# Nanobody recognition of GADD45 alpha

The target is growth arrest and DNA damage-inducible protein GADD45 alpha from the scallop family Pectinidae, and the sequence used may represent one domain of it. The binding site is largely helical, with an adjoining loop, and combines hydrophobic and charged side chains.

Target sequence: MIVKISQHLKNIERKEEKSTVNMTLTDINNNTAEQRNMAKISFTFKETLQQAVKEGRITIGGYQCAKQMQGKSDRFAFCVFPEQTTDDAMTSIERILLEAYCREHRIRIVRVDNSKNLGKLFCKIANKRYNRENDYNCVLVEKSRNSISLDEVLFMESHRQAMKADPWHVTEIPS

Starting nanobody (VHH) sequence: EVQLVESGGGVVQPGGSLRLSCVASRIIVSEIIMAWYRQTPGNQRDWLATILPSGDLYYADSVKGRFTVSRDNAKNTVYLQMNSLRPEDTALYYCRDHTNDYWGQGTLVTVSS

Predicted starting complex, target first:
Amino acid sequence: MIVKISQHLKNIERKEEKSTVNMTLTDINNNTAEQRNMAKISFTFKETLQQAVKEGRITIGGYQCAKQMQGKSDRFAFCVFPEQTTDDAMTSIERILLEAYCREHRIRIVRVDNSKNLGKLFCKIANKRYNRENDYNCVLVEKSRNSISLDEVLFMESHRQAMKADPWHVTEIPS
Amino acid sequence: EVQLVESGGGVVQPGGSLRLSCVASRIIVSEIIMAWYRQTPGNQRDWLATILPSGDLYYADSVKGRFTVSRDNAKNTVYLQMNSLRPEDTALYYCRDHTNDYWGQGTLVTVSS
């Protein structure tokens, strides 16, 4: 009984797996295991931010993030910091203080390549709330008030593992 | 090659309970991200629950409070305890290795009077 049903389900699953596997095989054939993992982190990062925007859990800007952090730190899931690419002394000081606060309060730090790419991402996923001239040198993400999405779970765990393997990990922003 | 084998599916009346098992080979379930999904014909697979290497547990809203995921590291097995079953829980249930992107074969659960 179980063997016969299992075999039939196995055949159905193989048909669906073949269709899924064709797309996945193309992706695997074009990527190394490391590149595939980085793409998965990048994709789930985008989906996490998109959901957080939808739920009103995003604070953008060094000053605004600092104001929010004066509240309870247990509200925050992570804070996004682009790698520094400017010589602006005031922005650098704000970043140093915010990063120190995150480390002291065990708020996860997510590094990305630069603020321009982060801004482009928010313009793509924003619902008119985020645009062109926002200060993307710091993005603070609050914990979900409802059930956490699968994408956020996968991002947070995959990022944790990436940081364990490489403390200098930079999350790639999808194009 | 990773193999995931689900079992424990069957027919149960509304309000009943079932426990699904997912036995893994060639991976260590305590070191990877394991998840449960379900699928009805013609639809995409729906995420239900995830267990992390740390033991942290996450659930979709549709099953929170009714379903519990657990792990037995000695048997290399992940479980899904399903309580207060409803007709809409009728589906093919899969376990998934999210770290290596492998799926099990599925086990059928039918909730019907």

Residues are numbered sequentially along each chain, without an antibody numbering scheme. However plausible, the structures and binding effects described here are computed predictions, not measurements.

In the starting model, binder Ile33, Trp47, Leu52, Tyr58 and His98 cover a strip formed by target Ile148, Leu150, Val153, Leu154 and Glu157. Binder Asp61 and Lys64 hydrogen-bond to target Ser147. In CDR3, the His98 backbone hydrogen-bonds to target Lys40, and Asp101 forms salt bridges with target Arg36 and Lys40. Each trial modifies the best design so far, called the parent, and is compared with it.

## The margins of the interface

Trial 1 introduces E31D/S54Y into CDR1 and CDR2, where neither Glu31 nor Ser54 has a steady target contact. The variant ranks far lower than the starting design, which remains the parent. No reliable binding pose emerges, and the original contacts do not explain the loss.

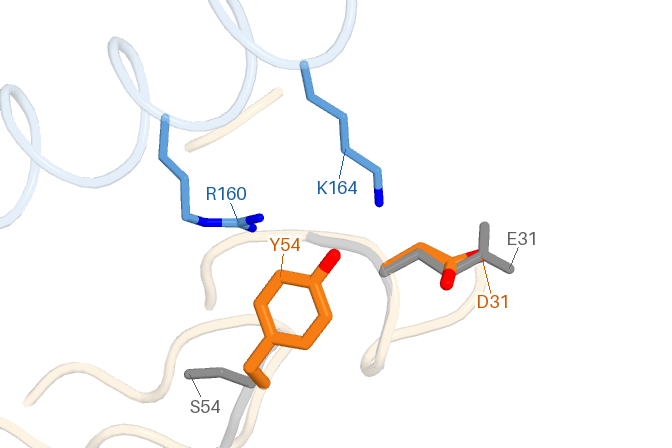
E31D/S54Y overlaid on the parent's pose near target Arg160 and Lys164, with old side chains in gray, new ones in orange and target residues in blue. Only one of the repeated predictions is pictured each time, with dashes for its possible hydrogen bonds; a bond that most other predictions lack is treated as absent in the text.

Trial 2 makes the replacements Y59F/R96K. Tyr59 in CDR2 only grazes target Ser147, while Arg96 in CDR3 has no persistent contact. Predicted binding is improved, and the variant becomes the parent. Phe59 still grazes Ser147 and Lys96 gains no steady partner, so the contacts at these positions do not account for the benefit.

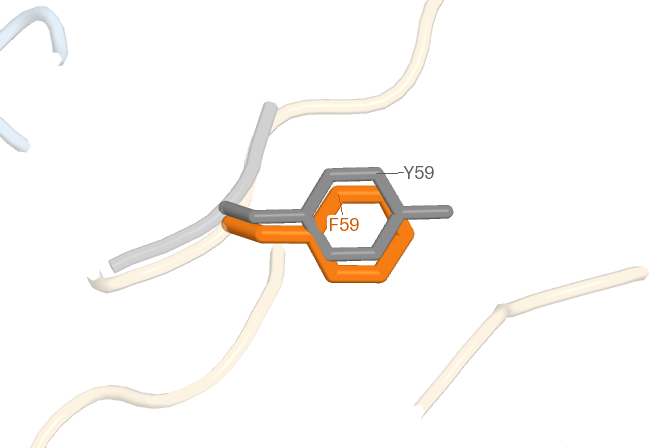
Y59F, with no target residue close enough to be drawn.

## CDR3 and target Lys40

In trial 3, E31K/D101S reverses the charge of the unengaged binder Glu31 and replaces Asp101, the salt-bridge partner of target Lys40. Predicted binding is greatly reduced, and the parent is kept. The variant cannot be placed with confidence. Serine's inability to balance the lysine's charge is a likely cause, although Lys31 may contribute.

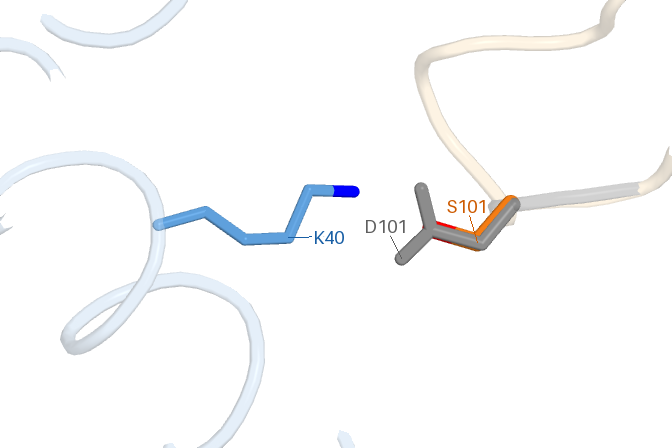
D101S beside target Lys40, overlaid on the parent's pose.

Trial 4 alters neighbouring CDR3 residues with H98V/T99V. Both original residues hydrogen-bond to target Lys40 through their backbones, and His98 also rests against target Leu154. This design ranks far lower and is discarded. It has no dependable pose. Valine retains the backbone groups, so the loss may reflect an altered loop shape or poorer packing against Leu154.

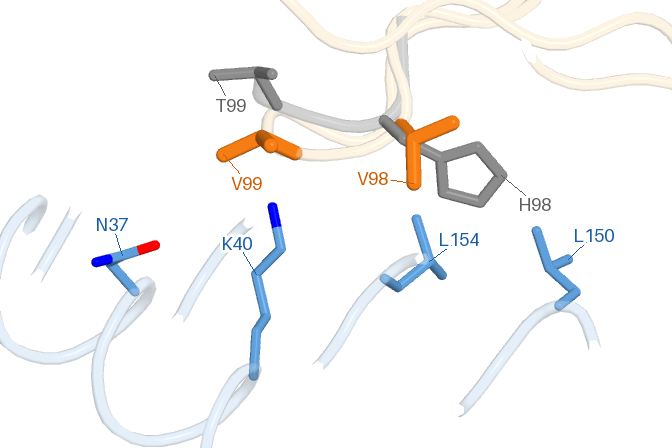
H98V/T99V on the parent's pose, with target Asn37, Lys40, Leu150 and Leu154.

## The hydrophobic strip

Trial 5 tests I33T/Y58L. Ile33 in CDR1 lies against target Leu154 and Glu157, and Tyr58 in CDR2 covers target Ile148 and Val153. The pair sharply reduces predicted binding and is not retained. No convincing complex forms in the model, perhaps because a smaller, polar threonine and a leucine lacking the broad ring cover the strip less well.

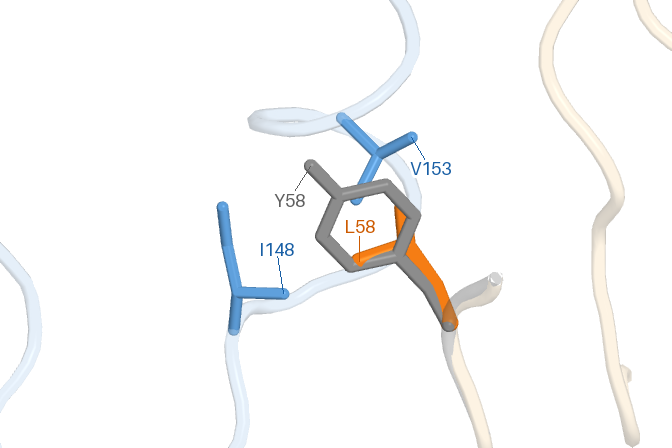
Y58L on the parent's pose, beside target Ile148 and Val153.

Trial 6, I33Y/F59I, enlarges the binder residue that meets target Leu154 and Glu157 and removes the ring that brushes target Ser147. The result ranks far below the parent, which stays in place. Its pose is unresolved. Together with trial 5, this suggests that position 33 suits a medium-sized aliphatic residue, though neither trial isolates it.

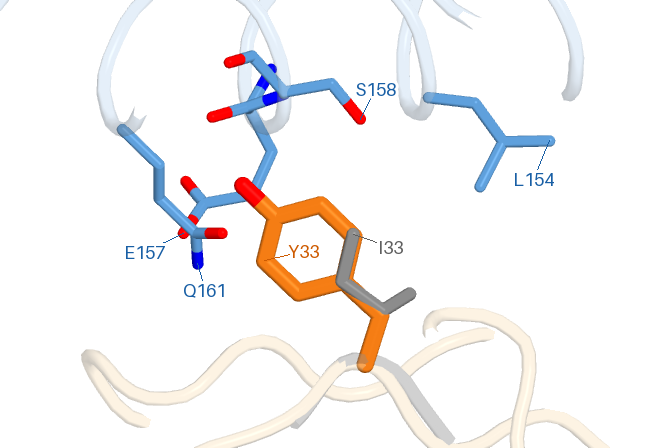
I33Y superimposed on the parent's pose, with target Leu154, Glu157, Ser158 and Gln161.

Trial 7 combines T50S/Y58W in CDR2. Thr50 lightly contacts target Leu150 and Val153, beside the patch of Ile148 and Val153 covered by binder Tyr58. Predicted binding is much reduced, and both replacements are dropped. No pose can be trusted. Tryptophan may be too bulky here, or the threonine methyl group may matter more than its light contact suggests.

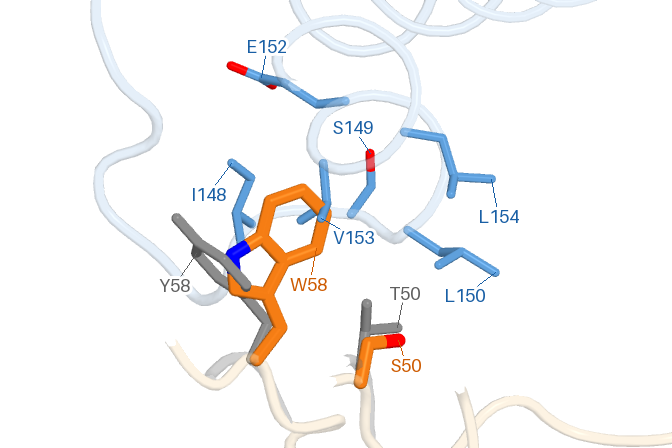
T50S/Y58W on the parent's pose, with target Ile148, Ser149, Leu150, Glu152, Val153 and Leu154.

Trial 8 applies T50E/Y58P to the same binder residues, which face target Ile148, Leu150 and Val153. The variant ranks far lower, leaving the parent unchanged. It finds no well-defined position on the target. Glutamate would bring a charge to a nonpolar surface, and proline could distort the binder's strand, so either might be responsible.

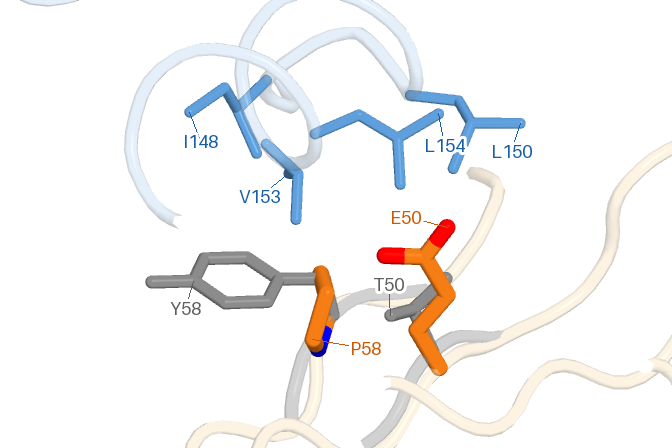
T50E/Y58P overlaid on the parent's pose, with target Ile148, Leu150, Val153 and Leu154.

## Around target Glu157 and Lys40

Trial 9 introduces L52H/D101Q. Leu52 in CDR2 leans on target Glu157, while binder Asp101 pairs with target Lys40. Predicted binding is strongly reduced, so the parent is retained. The model offers no reliable new contacts. Glutamine can hydrogen-bond but, like serine, lacks the negative charge, which may explain the loss alongside any effect of His52.

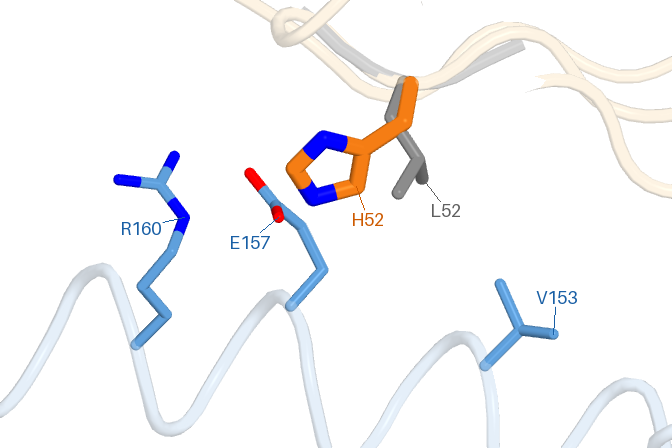
L52H on the parent's pose, near target Val153, Glu157 and Arg160.

In trial 10, F59L/D101K changes the binder's marginal contact with target Ser147 and its salt bridge to target Lys40. The design falls far lower in the ranking and is set aside. Its placement is uncertain. Repulsion between the new lysine and Lys40 is plausible, although losing the ring at position 59 could also matter.

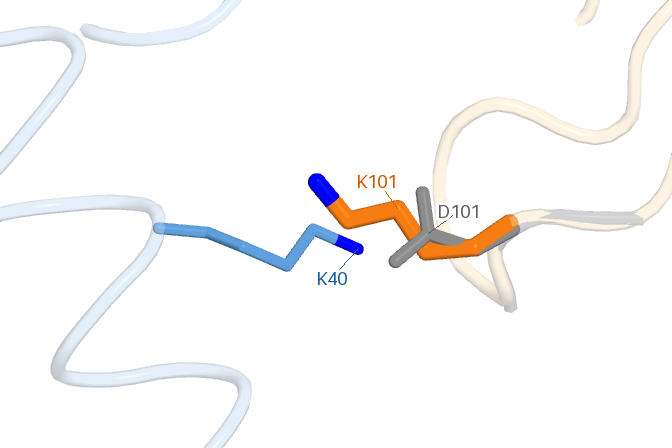
D101K superimposed on the parent's pose beside target Lys40.

Trial 11 makes T50N/P53K in CDR2, where Thr50 skims target Leu150 and Val153 and Pro53 sits against target Glu157. This variant ranks far lower and is not carried forward. Although lysine could in principle pair with Glu157, no credible pose results. The loop may need proline's rigidity, or asparagine may be too polar for the strip.

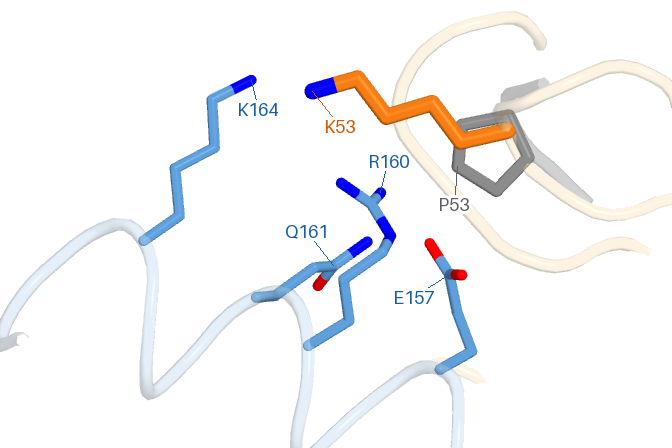
P53K on the parent's pose, with target Glu157, Arg160, Gln161 and Lys164.

## Binder position 58 and CDR3

Trial 12 tests Y58H/T99R. Binder Tyr58 covers target Ile148 and Val153, and the Thr99 backbone hydrogen-bonds to target Lys40. Predicted binding is reduced, and the parent stands. His58 keeps the same packing partners, and Arg99 keeps the backbone bond. A smaller, more polar ring may cover the patch less effectively, or arginine may be unfavourable near Lys40.

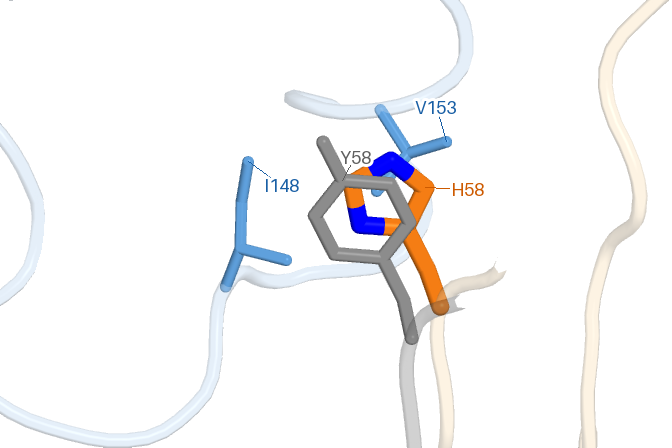
Y58H with target Ile148 and Val153.

Trial 13, Y58V/H98M, replaces the binder ring over target Ile148 and Val153 together with the histidine that meets target Leu154 and Lys40. The pair ranks far below the parent and is rejected. No binding mode is well supported. Both new residues are hydrophobic, which suggests that shape or polar character matters in at least one of these positions.

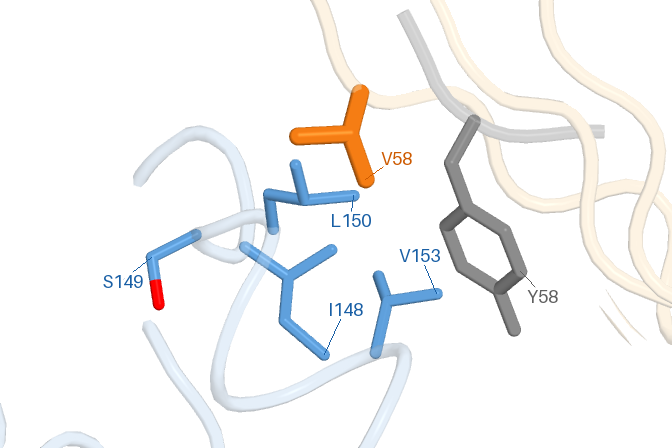
Y58V with target Ile148, Ser149, Leu150 and Val153.

Trial 14 applies Y58F/D101P, removing the hydroxyl from the ring over target Ile148 and Val153 and replacing the partner of target Lys40. Predicted binding is greatly reduced, and the parent is kept. The pose is again indeterminate. Losing the salt bridge while constraining CDR3 with proline seems a likely cause, but a role for the hydroxyl cannot be excluded.

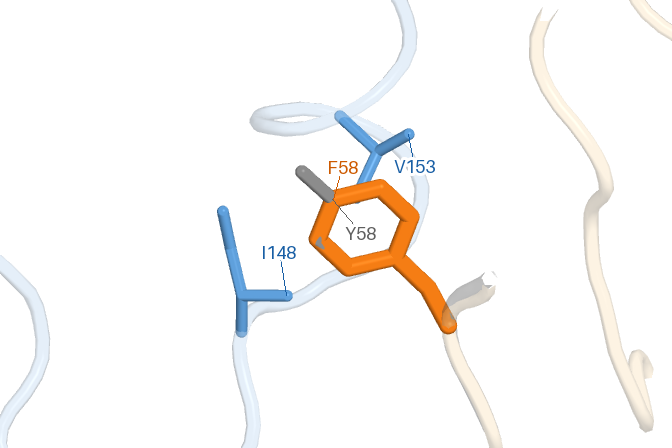
Y58F overlaid on the parent's pose, with target Ile148 and Val153.

## The CDR2 tip and the target helix

Trial 15 introduces L52G/S54Y. Binder Leu52 rests against target Glu157, whereas Ser54 has no steady contact. The variant ranks far higher and becomes the parent.

The pose shifts, with Gly52 only brushing Glu157 and Tyr54 lying against target Arg160 and Lys164. The binder's Glu31 backbone gains a hydrogen bond to target Gln161, and binder Trp47 reaches target Val153. Binder Ile33 exchanges its contact with target Leu154 for one with Ser158, while binder Lys64 loses its bond to target Ser147.

An aromatic ring is well suited to the long, positively charged side chains of arginine and lysine. Yet S54Y also appeared in trial 1, so its value apparently depends on context. Removing the leucine side chain may let the loop settle where tyrosine can fit, but neither replacement is tested alone.

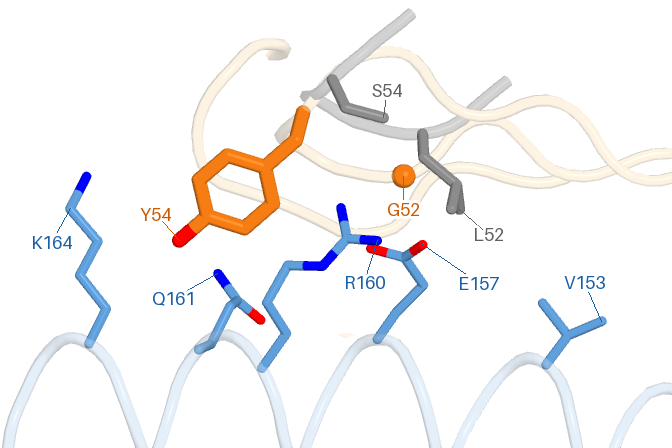
L52G/S54Y with target Val153, Glu157, Arg160, Gln161 and Lys164.

Trial 16 makes Y54E/Y58M. In the new parent, Tyr54 contacts target Arg160 and Lys164, while Tyr58 lies against target Ile148, Val153 and Glu157 and hydrogen-bonds to that glutamate. Predicted binding is sharply reduced, and the parent is retained. No reliable pose remains. Any attraction between Glu54 and the basic target residues apparently cannot offset the loss of both tyrosines.

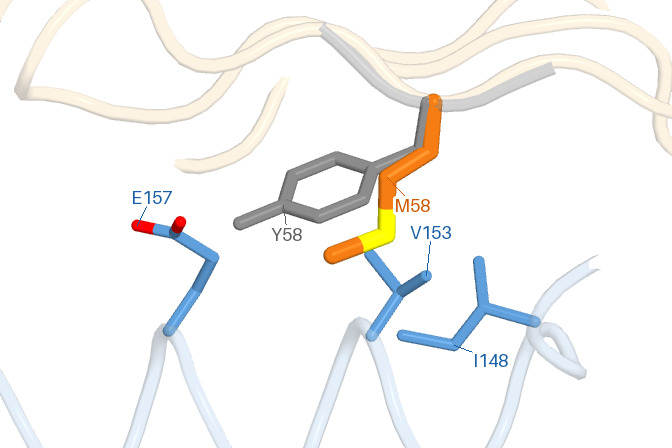
Y58M on the parent's pose, with target Ile148, Val153 and Glu157.

## The complete interface

The best design is that of trial 15, carrying L52G/S54Y/Y59F/R96K. It ranks far higher than the starting nanobody, and its interface is predicted with moderate confidence.

Final sequence: EVQLVESGGGVVQPGGSLRLSCVASRIIVSEIIMAWYRQTPGNQRDWLATIGPYGDLYFADSVKGRFTVSRDNAKNTVYLQMNSLRPEDTALYYCKDHTNDYWGQGTLVTVSS

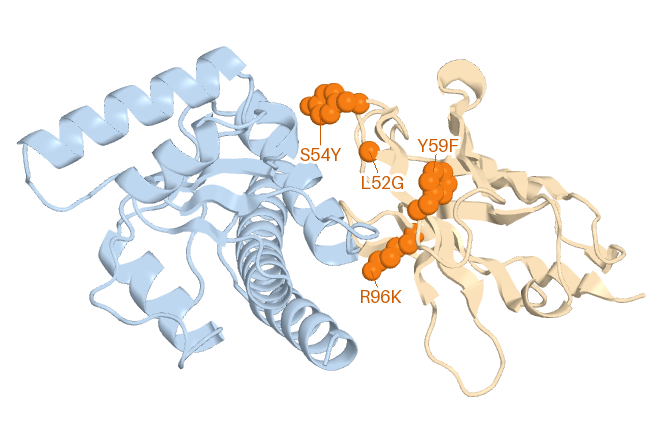
The final complex, with the target in pale blue, the binder in pale orange and side chains that differ from the start as orange spheres.

The predictions favour a binder that covers the target strip from Ile148 to Ser158 with closely fitting side chains: aliphatic Ile33, small Thr50, and the rings of Trp47, Tyr58 and His98. Tyrosine suits position 58 because it offers both nonpolar packing and a hydrogen bond to target Glu157. At the CDR2 tip, the preferred combination is glycine at 52 with tyrosine at 54, facing target Arg160 and Lys164, while the intervening Pro53 meets target Gln161.

Around this core, the models favour a negative charge at binder position 101 and backbone hydrogen bonds from positions 98 and 99, all directed at target Lys40. Binder Asp61 bonds to target Ser147, and the Glu31 backbone to target Gln161. Binder Asp56 pairs with target Arg160, although it also sits near the like charge of Glu157.

The predictions argue against neutralising or reversing the charge at 101, replacing Tyr58, resizing Ile33, making His98 aliphatic, or increasing polarity at 50. Because every replacement is tested with a partner, these preferences remain inferences from pairs.